# Shaping a minibinder for a Hansschlegelia Omp19-domain protein

Target sequence: MSMPALPEASDLAGQWTIAEGSRTCRLTLTTRPAGRDHAVEADRACLEQLGLGAVVAWRPASDGIGLAAAGGRTIAFLSRRPDGAHALSRPGRADLVLRRG

Starting binder, 87 residues: GPTIEELKQELINFMKKVKLKSKKARKEIDKIIKILEKKKLTEKVMDELDKMMQEIIDNAIPEDASGLYKAGFYLNVVLIAVEKAEQ

In silico complex, binder last:
């Protein structure tokens, strides 16, 4: 079994939905630069409800997707699941799940 | 919810176990571990560690990126907890 290559931002860019239980937010992963990362477009008030109000950028990884603040602080790292969804367990909060659509 | 000490220990455990190909990155992560083990965690200390972590990530080789991003996430959790405690 070979290690997967680091996906390009263009491979993951597009429309996603991130959820914490029944709370859902639309999240566009763009290919536009944001510092050393790529820009995220989303409703800030929506992301704030998920504890993600600082998120303005994203970065691909071989096994997941990082969501970052301005300046590059990693706010969340969502691990890729076999079905293509990405998830993160957080202390004191319900899991985050990121899915295409 | 978890205490700052519990979150700190989770961060330290992850940083000790994370596999990093770059010896430079391993050394820099080990410096963060030593600070976490020796110093009282204040907002000032956590801001300094955050800057160190950002520099490590900025210089990361692709093979280390995932592990370092995860370390950055664990550090952010501790940082937020310390900030709330000092309000």
């Amino acid at each position: 079994m070979s290690m997967p290559a680091l996906p390009e931002a263009s491979d993951l860019a597009g429309q996603w939905t991130i959820a914490e239980g029944s709370r859902t937010c639309r999240l566009t992963l763009t290919t536009r630069p944001a510092g050393r990362d790529h820009a995220v477009e989303a409703d800030r008030a929506c992301l704030e409800q998920l504890g993600l109000g600082a998120v303005v950028a994203w970065r691909p990884a071989s096994d997941g997707i990082g969501l970052a603040a301005a300046g590059g602080r990693t706010i969340a790292f969502l691990s890729r699941r076999p079905d293509g969804a990405h998830a993160l367990s957080r202390p004191g909060r319900a899991d985050l799940v990121l899915r295409r659509g | 919810g978890p205490t700052i000490e519990e979150l700190k220990q989770e961060l330290i455990n992850f940083m000790k176990k994370v596999k990093l190909k770059s010896k430079k990155a391993r050394k820099e992560i080990d410096k963060i571990i030593k600070i976490l083990e020796k110093k009282k965690l204040t907002e000032k200390v956590m801001d300094e560690l955050d800057k160190m972590m950002q520099e490590i990530i900025d210089n990361a080789i692709p093979e280390d990126a995932s592990g370092l991003y995860k370390a950055g996430f664990y550090l952010n959790v501790v940082l937020i907890a310390v900030e709330k405690a000092e309000q």

The target was an alkaline proteinase inhibitor/outer membrane lipoprotein Omp19 domain-containing protein from Hansschlegelia, possibly just one domain of it. The site combined a largely hydrophobic strand surface (Ile75, Ala76, Phe77, Leu88) with loops carrying Arg36, Asp63, Arg73 and Pro91. The binder laid helix 4 against the strands, while Asp50 and Asp58 on its helix 3 formed salt bridges with target Arg73 and Arg36, respectively.

All structures and binding effects here were computed, not measured. Each variant made one swap in the incumbent, the best binder up to that point.

## 1. Lys70Leu

Lys70Leu, in helix 4, was predicted to weaken binding sharply. The lysine had paired with target Asp63 and rested against target Phe77; the variant had no reliable pose. Leucine could suit an aromatic neighbour, but probably offered too little polarity beside a carboxylate.

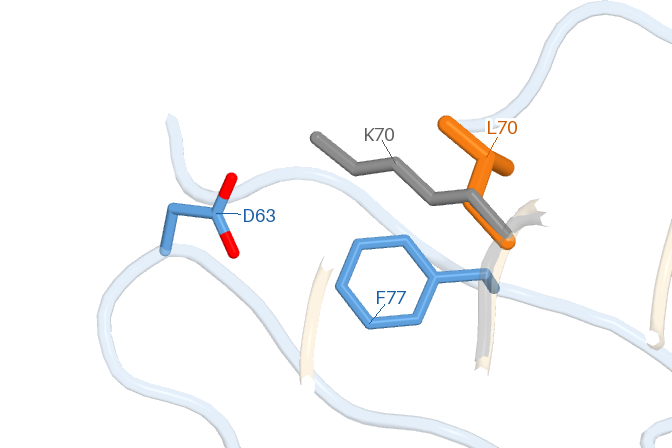
Lys70Leu on the earlier pose near Asp63 and Phe77, with the old side chain gray, the new one orange and target residues blue. Throughout, dashed lines are the polar contacts of just the one model drawn; the discussion ignores those that don't recur across predictions.

## 2. Lys70Phe

With Lys70Phe, predicted affinity was also far lower, and the binder could not be placed with confidence. Stacking against target Phe77 was conceivable, but a rigid, nonpolar ring seemed a poor neighbour for target Asp63.

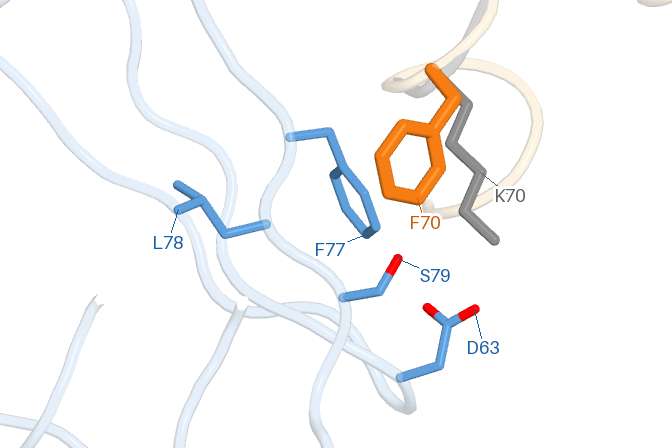
Lys70Phe on the earlier pose, with target Asp63, Phe77 and Ser79.

## 3. Ser66Ala

Ser66Ala, one turn earlier in helix 4, ranked much lower. Serine had hydrogen-bonded to target Asp63, and alanine gave no dependable complex. Since the swap removed only a hydroxyl, that bond was probably an important anchor.

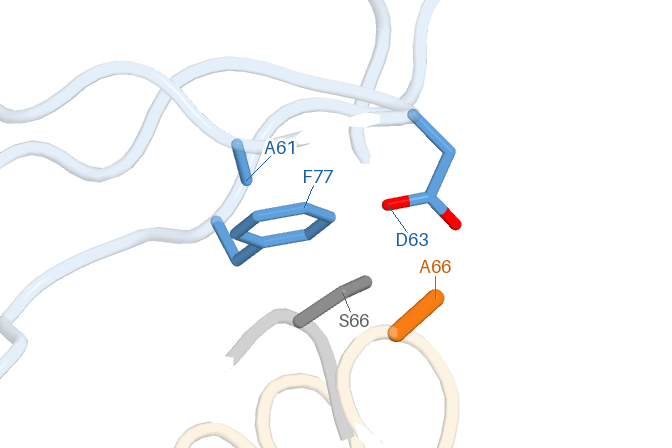
Ser66Ala with target Ala61, Asp63 and Phe77.

## 4. Gln54Lys

The modelled interface deteriorated badly with Gln54Lys in helix 3. Glutamine had lain against target Gly72, and the variant's placement was uncertain. Positive charge near target Arg73 may have strained this version of the interface, though the contacts did not establish a cause.

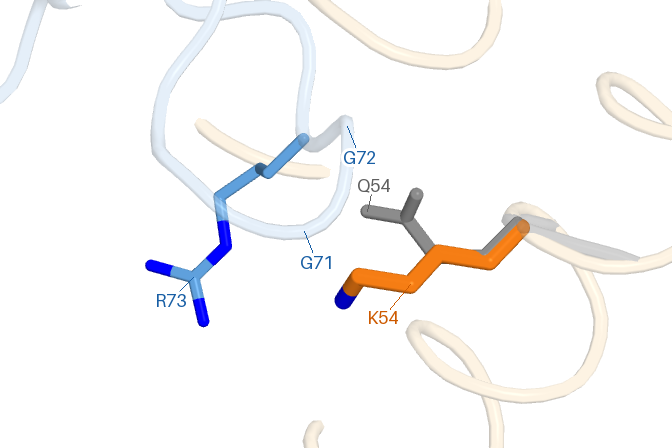
Gln54Lys on the earlier pose, with target Gly71, Gly72 and Arg73.

## 5. Gly72Trp

Gly72Trp, in the binder's helix 4, ranked far below the incumbent. The glycine had only grazed target Thr74, and no convincing pose emerged with tryptophan. There was probably too little room for so large a ring.

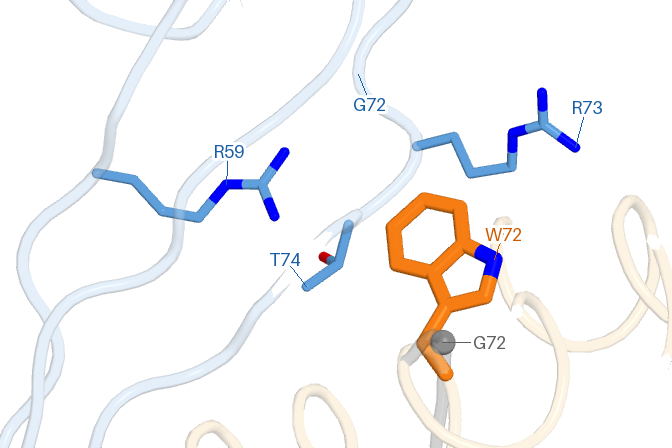
Binder Gly72Trp with target Arg59, Arg73 and Thr74.

## 6. Lys70Arg

Lys70Arg was predicted to strengthen binding and became the incumbent. Arginine kept the salt bridge to target Asp63 and the contact with Phe77, and added a hydrogen bond to target Ser79. Its broad guanidinium group can serve several partners at once, which may have explained the gain.

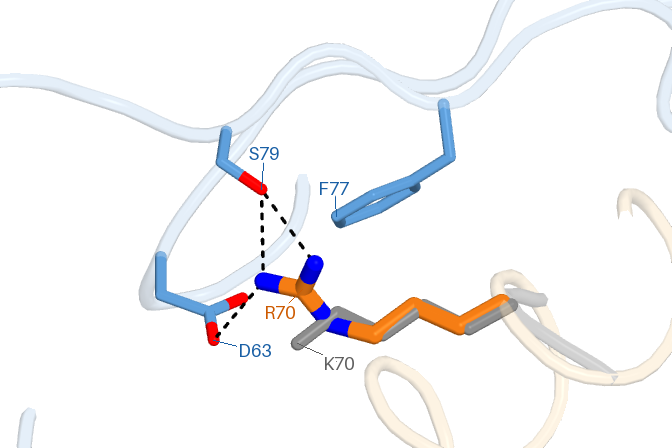
Lys70Arg with target Asp63, Phe77 and Ser79.

## 7. Leu79Lys

Predicted affinity was much lower for Leu79Lys, further along helix 4. Leucine had packed against target Arg73, whereas the lysine variant found no trustworthy pose. The swap likely traded useful nonpolar contact for repulsion between positive charges.

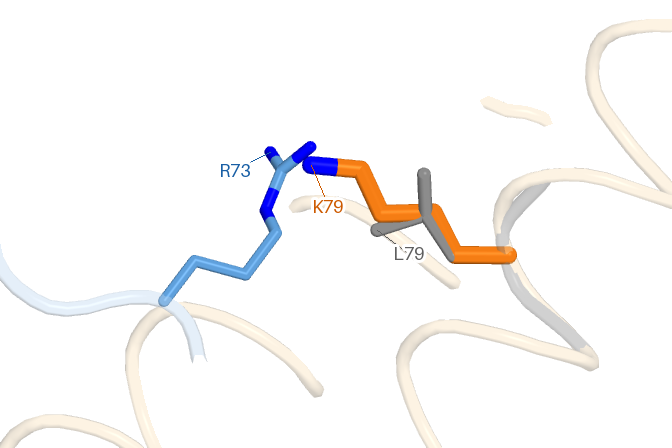
Leu79Lys on the earlier pose, beside target Arg73.

## 8. Arg70Tyr

Arg70Tyr ranked far lower. In place of arginine's contacts with target Asp63, Phe77 and Ser79, there was no well-defined complex. A hydroxyl did not rescue an aromatic ring here, suggesting that shape and flexibility mattered alongside polarity.

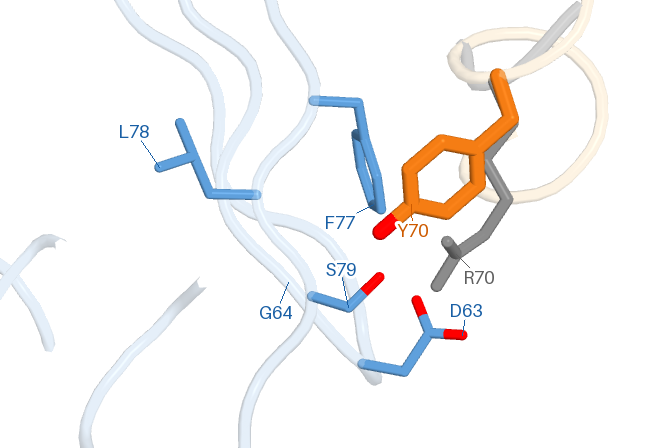
Arg70Tyr on the earlier pose, with target Asp63, Phe77 and Ser79.

## 9. Ser66Tyr

Ser66Tyr was predicted to weaken binding greatly, leaving the docking unresolved. Tyrosine carries its hydroxyl much farther from the backbone, so it probably could not reproduce serine's bond to target Asp63. Together with alanine, it pointed to a need for a small hydrogen-bond donor.

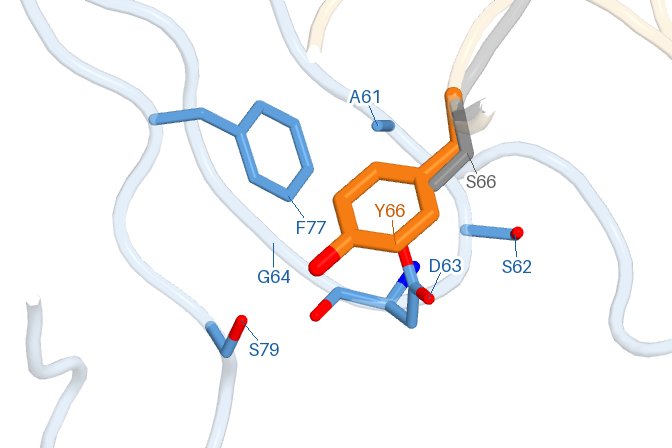
Ser66Tyr on the earlier pose, with target Ser62, Asp63 and Phe77.

## 10. Phe73Tyr

The modelled interface improved greatly with Phe73Tyr in helix 4, which joined Arg70 in the incumbent. Both rings sat against target Ile75, Ala76 and Leu88. Tyrosine preserved that hydrophobic fit, but its hydroxyl gained no identified partner, so the contacts left the improvement unexplained.

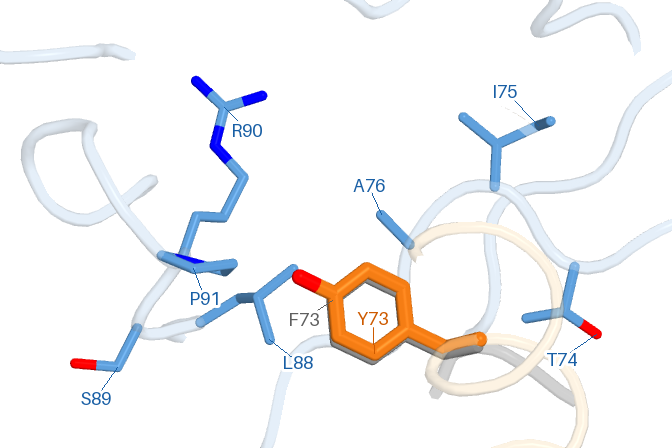
Phe73Tyr with target Ile75, Ala76, Leu88 and Pro91.

## 11. Ala65Tyr

Ala65Tyr, early in helix 4, ranked higher and was carried forward. Alanine had made no lasting contact with the target, while tyrosine reached target Leu6. The ring presumably helped by extending the interface over an unused hydrophobic patch.

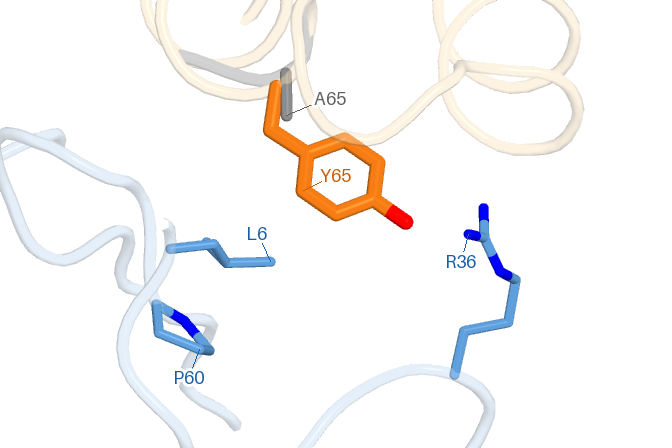
Ala65Tyr with target Leu6, Arg36 and Pro60.

## 12. Gln54Lys

Gln54Lys, now on the binder carrying Tyr65, Arg70 and Tyr73, left predicted affinity about level and was not kept. Glutamine had only brushed target Gly71 and Arg73. Lysine packed against Arg73 but brought like charges together, effects that may have cancelled. The contrast with variant 4 suggested that the improved interface could absorb a swap the original could not.

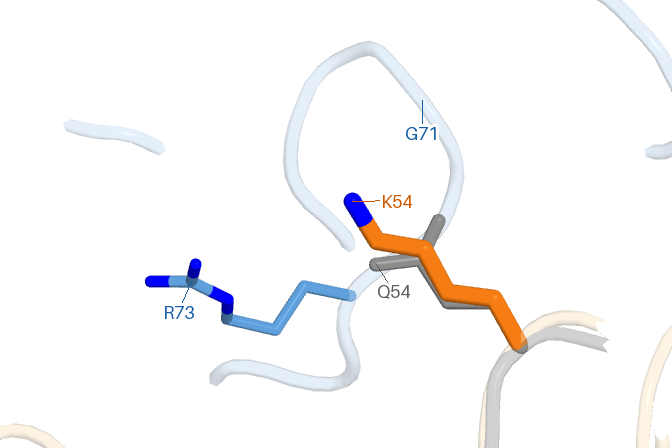
Gln54Lys with target Gly71 and Arg73.

## 13. Lys44Glu

Lys44Glu, in helix 3, barely moved the ranking, and the incumbent stood. Neither side chain engaged the target consistently, which probably explained why even a charge reversal mattered so little.

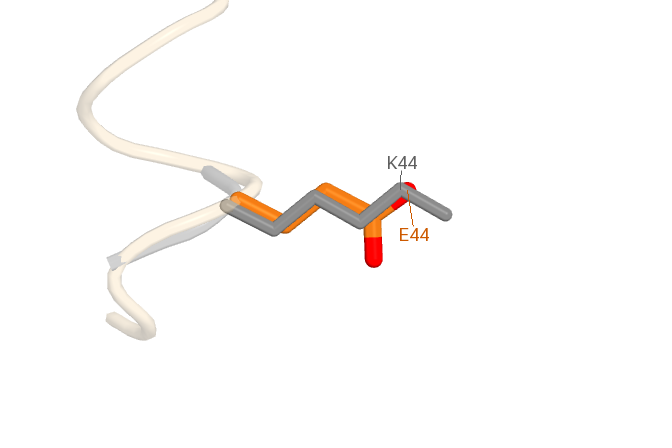
Lys44Glu, with no target residue near enough to draw.

## 14. Arg70Gln

With Arg70Gln, predicted binding was essentially unchanged, and arginine stayed. Glutamine still lay against target Phe77, but lost both the salt bridge to Asp63 and the hydrogen bond to Ser79. Those bonds therefore appeared dispensable in this background. Lysine, arginine and glutamine share a flexible stem and a polar tip, plausibly what leucine, phenylalanine and tyrosine lacked, although those three were tested on earlier binders.

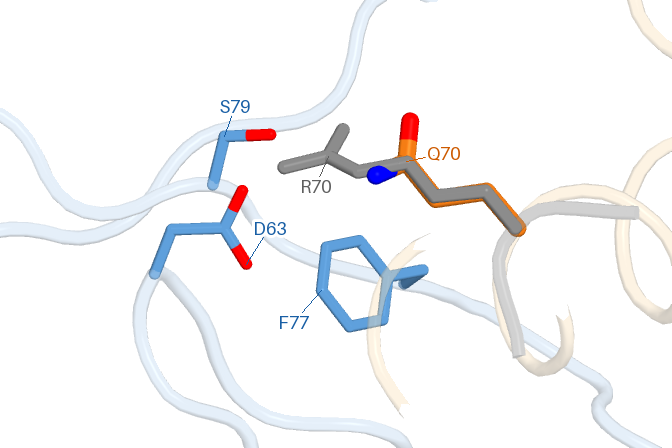
Arg70Gln with target Asp63, Phe77 and Ser79.

## 15. Asn76Ile

The modelled interface deteriorated severely with Asn76Ile in helix 4. Asparagine had nestled against target Arg73; isoleucine yielded no credible pose. A branched, nonpolar side chain may have fitted poorly against the arginine and its neighbouring backbone.

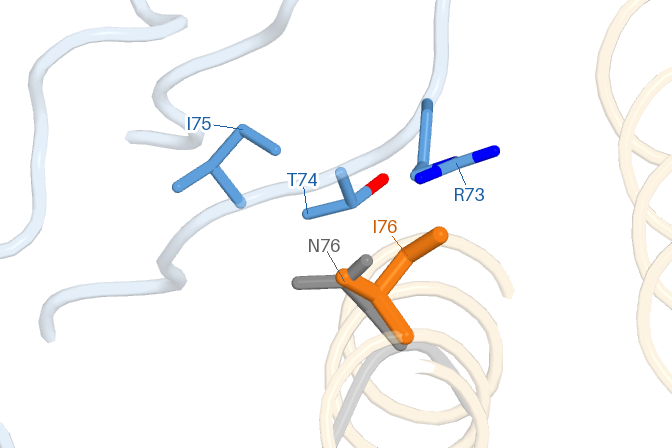
Asn76Ile on the earlier pose, with target Arg73, Thr74 and Ile75.

## 16. Asn59Asp

Asn59Asp, in helix 3, ranked about even with the incumbent and was not adopted. Neither residue held a contact with the target, so the added negative charge apparently had no partner.

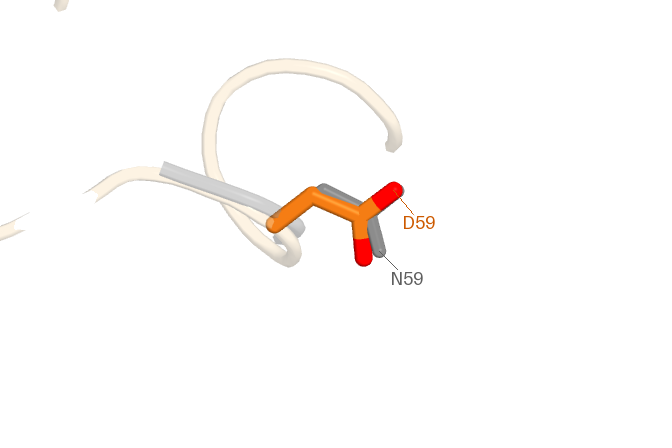
Asn59Asp, with no target residue within drawing range.

## The best design

The best design combined Lys70Arg, Phe73Tyr and Ala65Tyr, all in helix 4. It ranked far above the start, with a confidently predicted interface.

Final sequence: GPTIEELKQELINFMKKVKLKSKKARKEIDKIIKILEKKKLTEKVMDELDKMMQEIIDNAIPEDYSGLYRAGYYLNVVLIAVEKAEQ

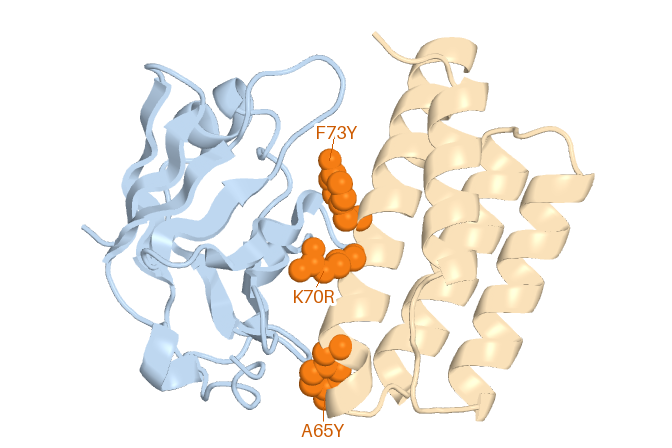
The final complex, with the target pale blue, the binder pale orange and side chains changed from the start as orange spheres.

## What this target wants

The predictions favored aromatic side chains along binder helix 4: Tyr73, in preference to phenylalanine, over target Ile75, Ala76 and Leu88, and Tyr65 reaching target Leu6. Binder Tyr69, against target Arg59 and Phe77, was never varied.

Near target Asp63, they favored a small hydrogen-bond donor at binder position 66, namely serine, and a flexible, polar-tipped residue at 70. Arginine outranked lysine there, and glutamine matched arginine in the final background.

Against target Arg73, the models preferred binder Asn76 and Leu79. The salt bridges from binder Asp50 and Asp58 to target Arg73 and Arg36 persisted, as did the packing of binder Pro2 and Leu7 on target Pro91, but their importance went untested.

On the binder, the predictions argued against alanine or tyrosine at 66, leucine or aromatic rings at 70, tryptophan at 72, isoleucine at 76 and lysine at 79. Lysine at 54 was neutral at best, and the charge changes at 44 and 59 brought no predicted benefit.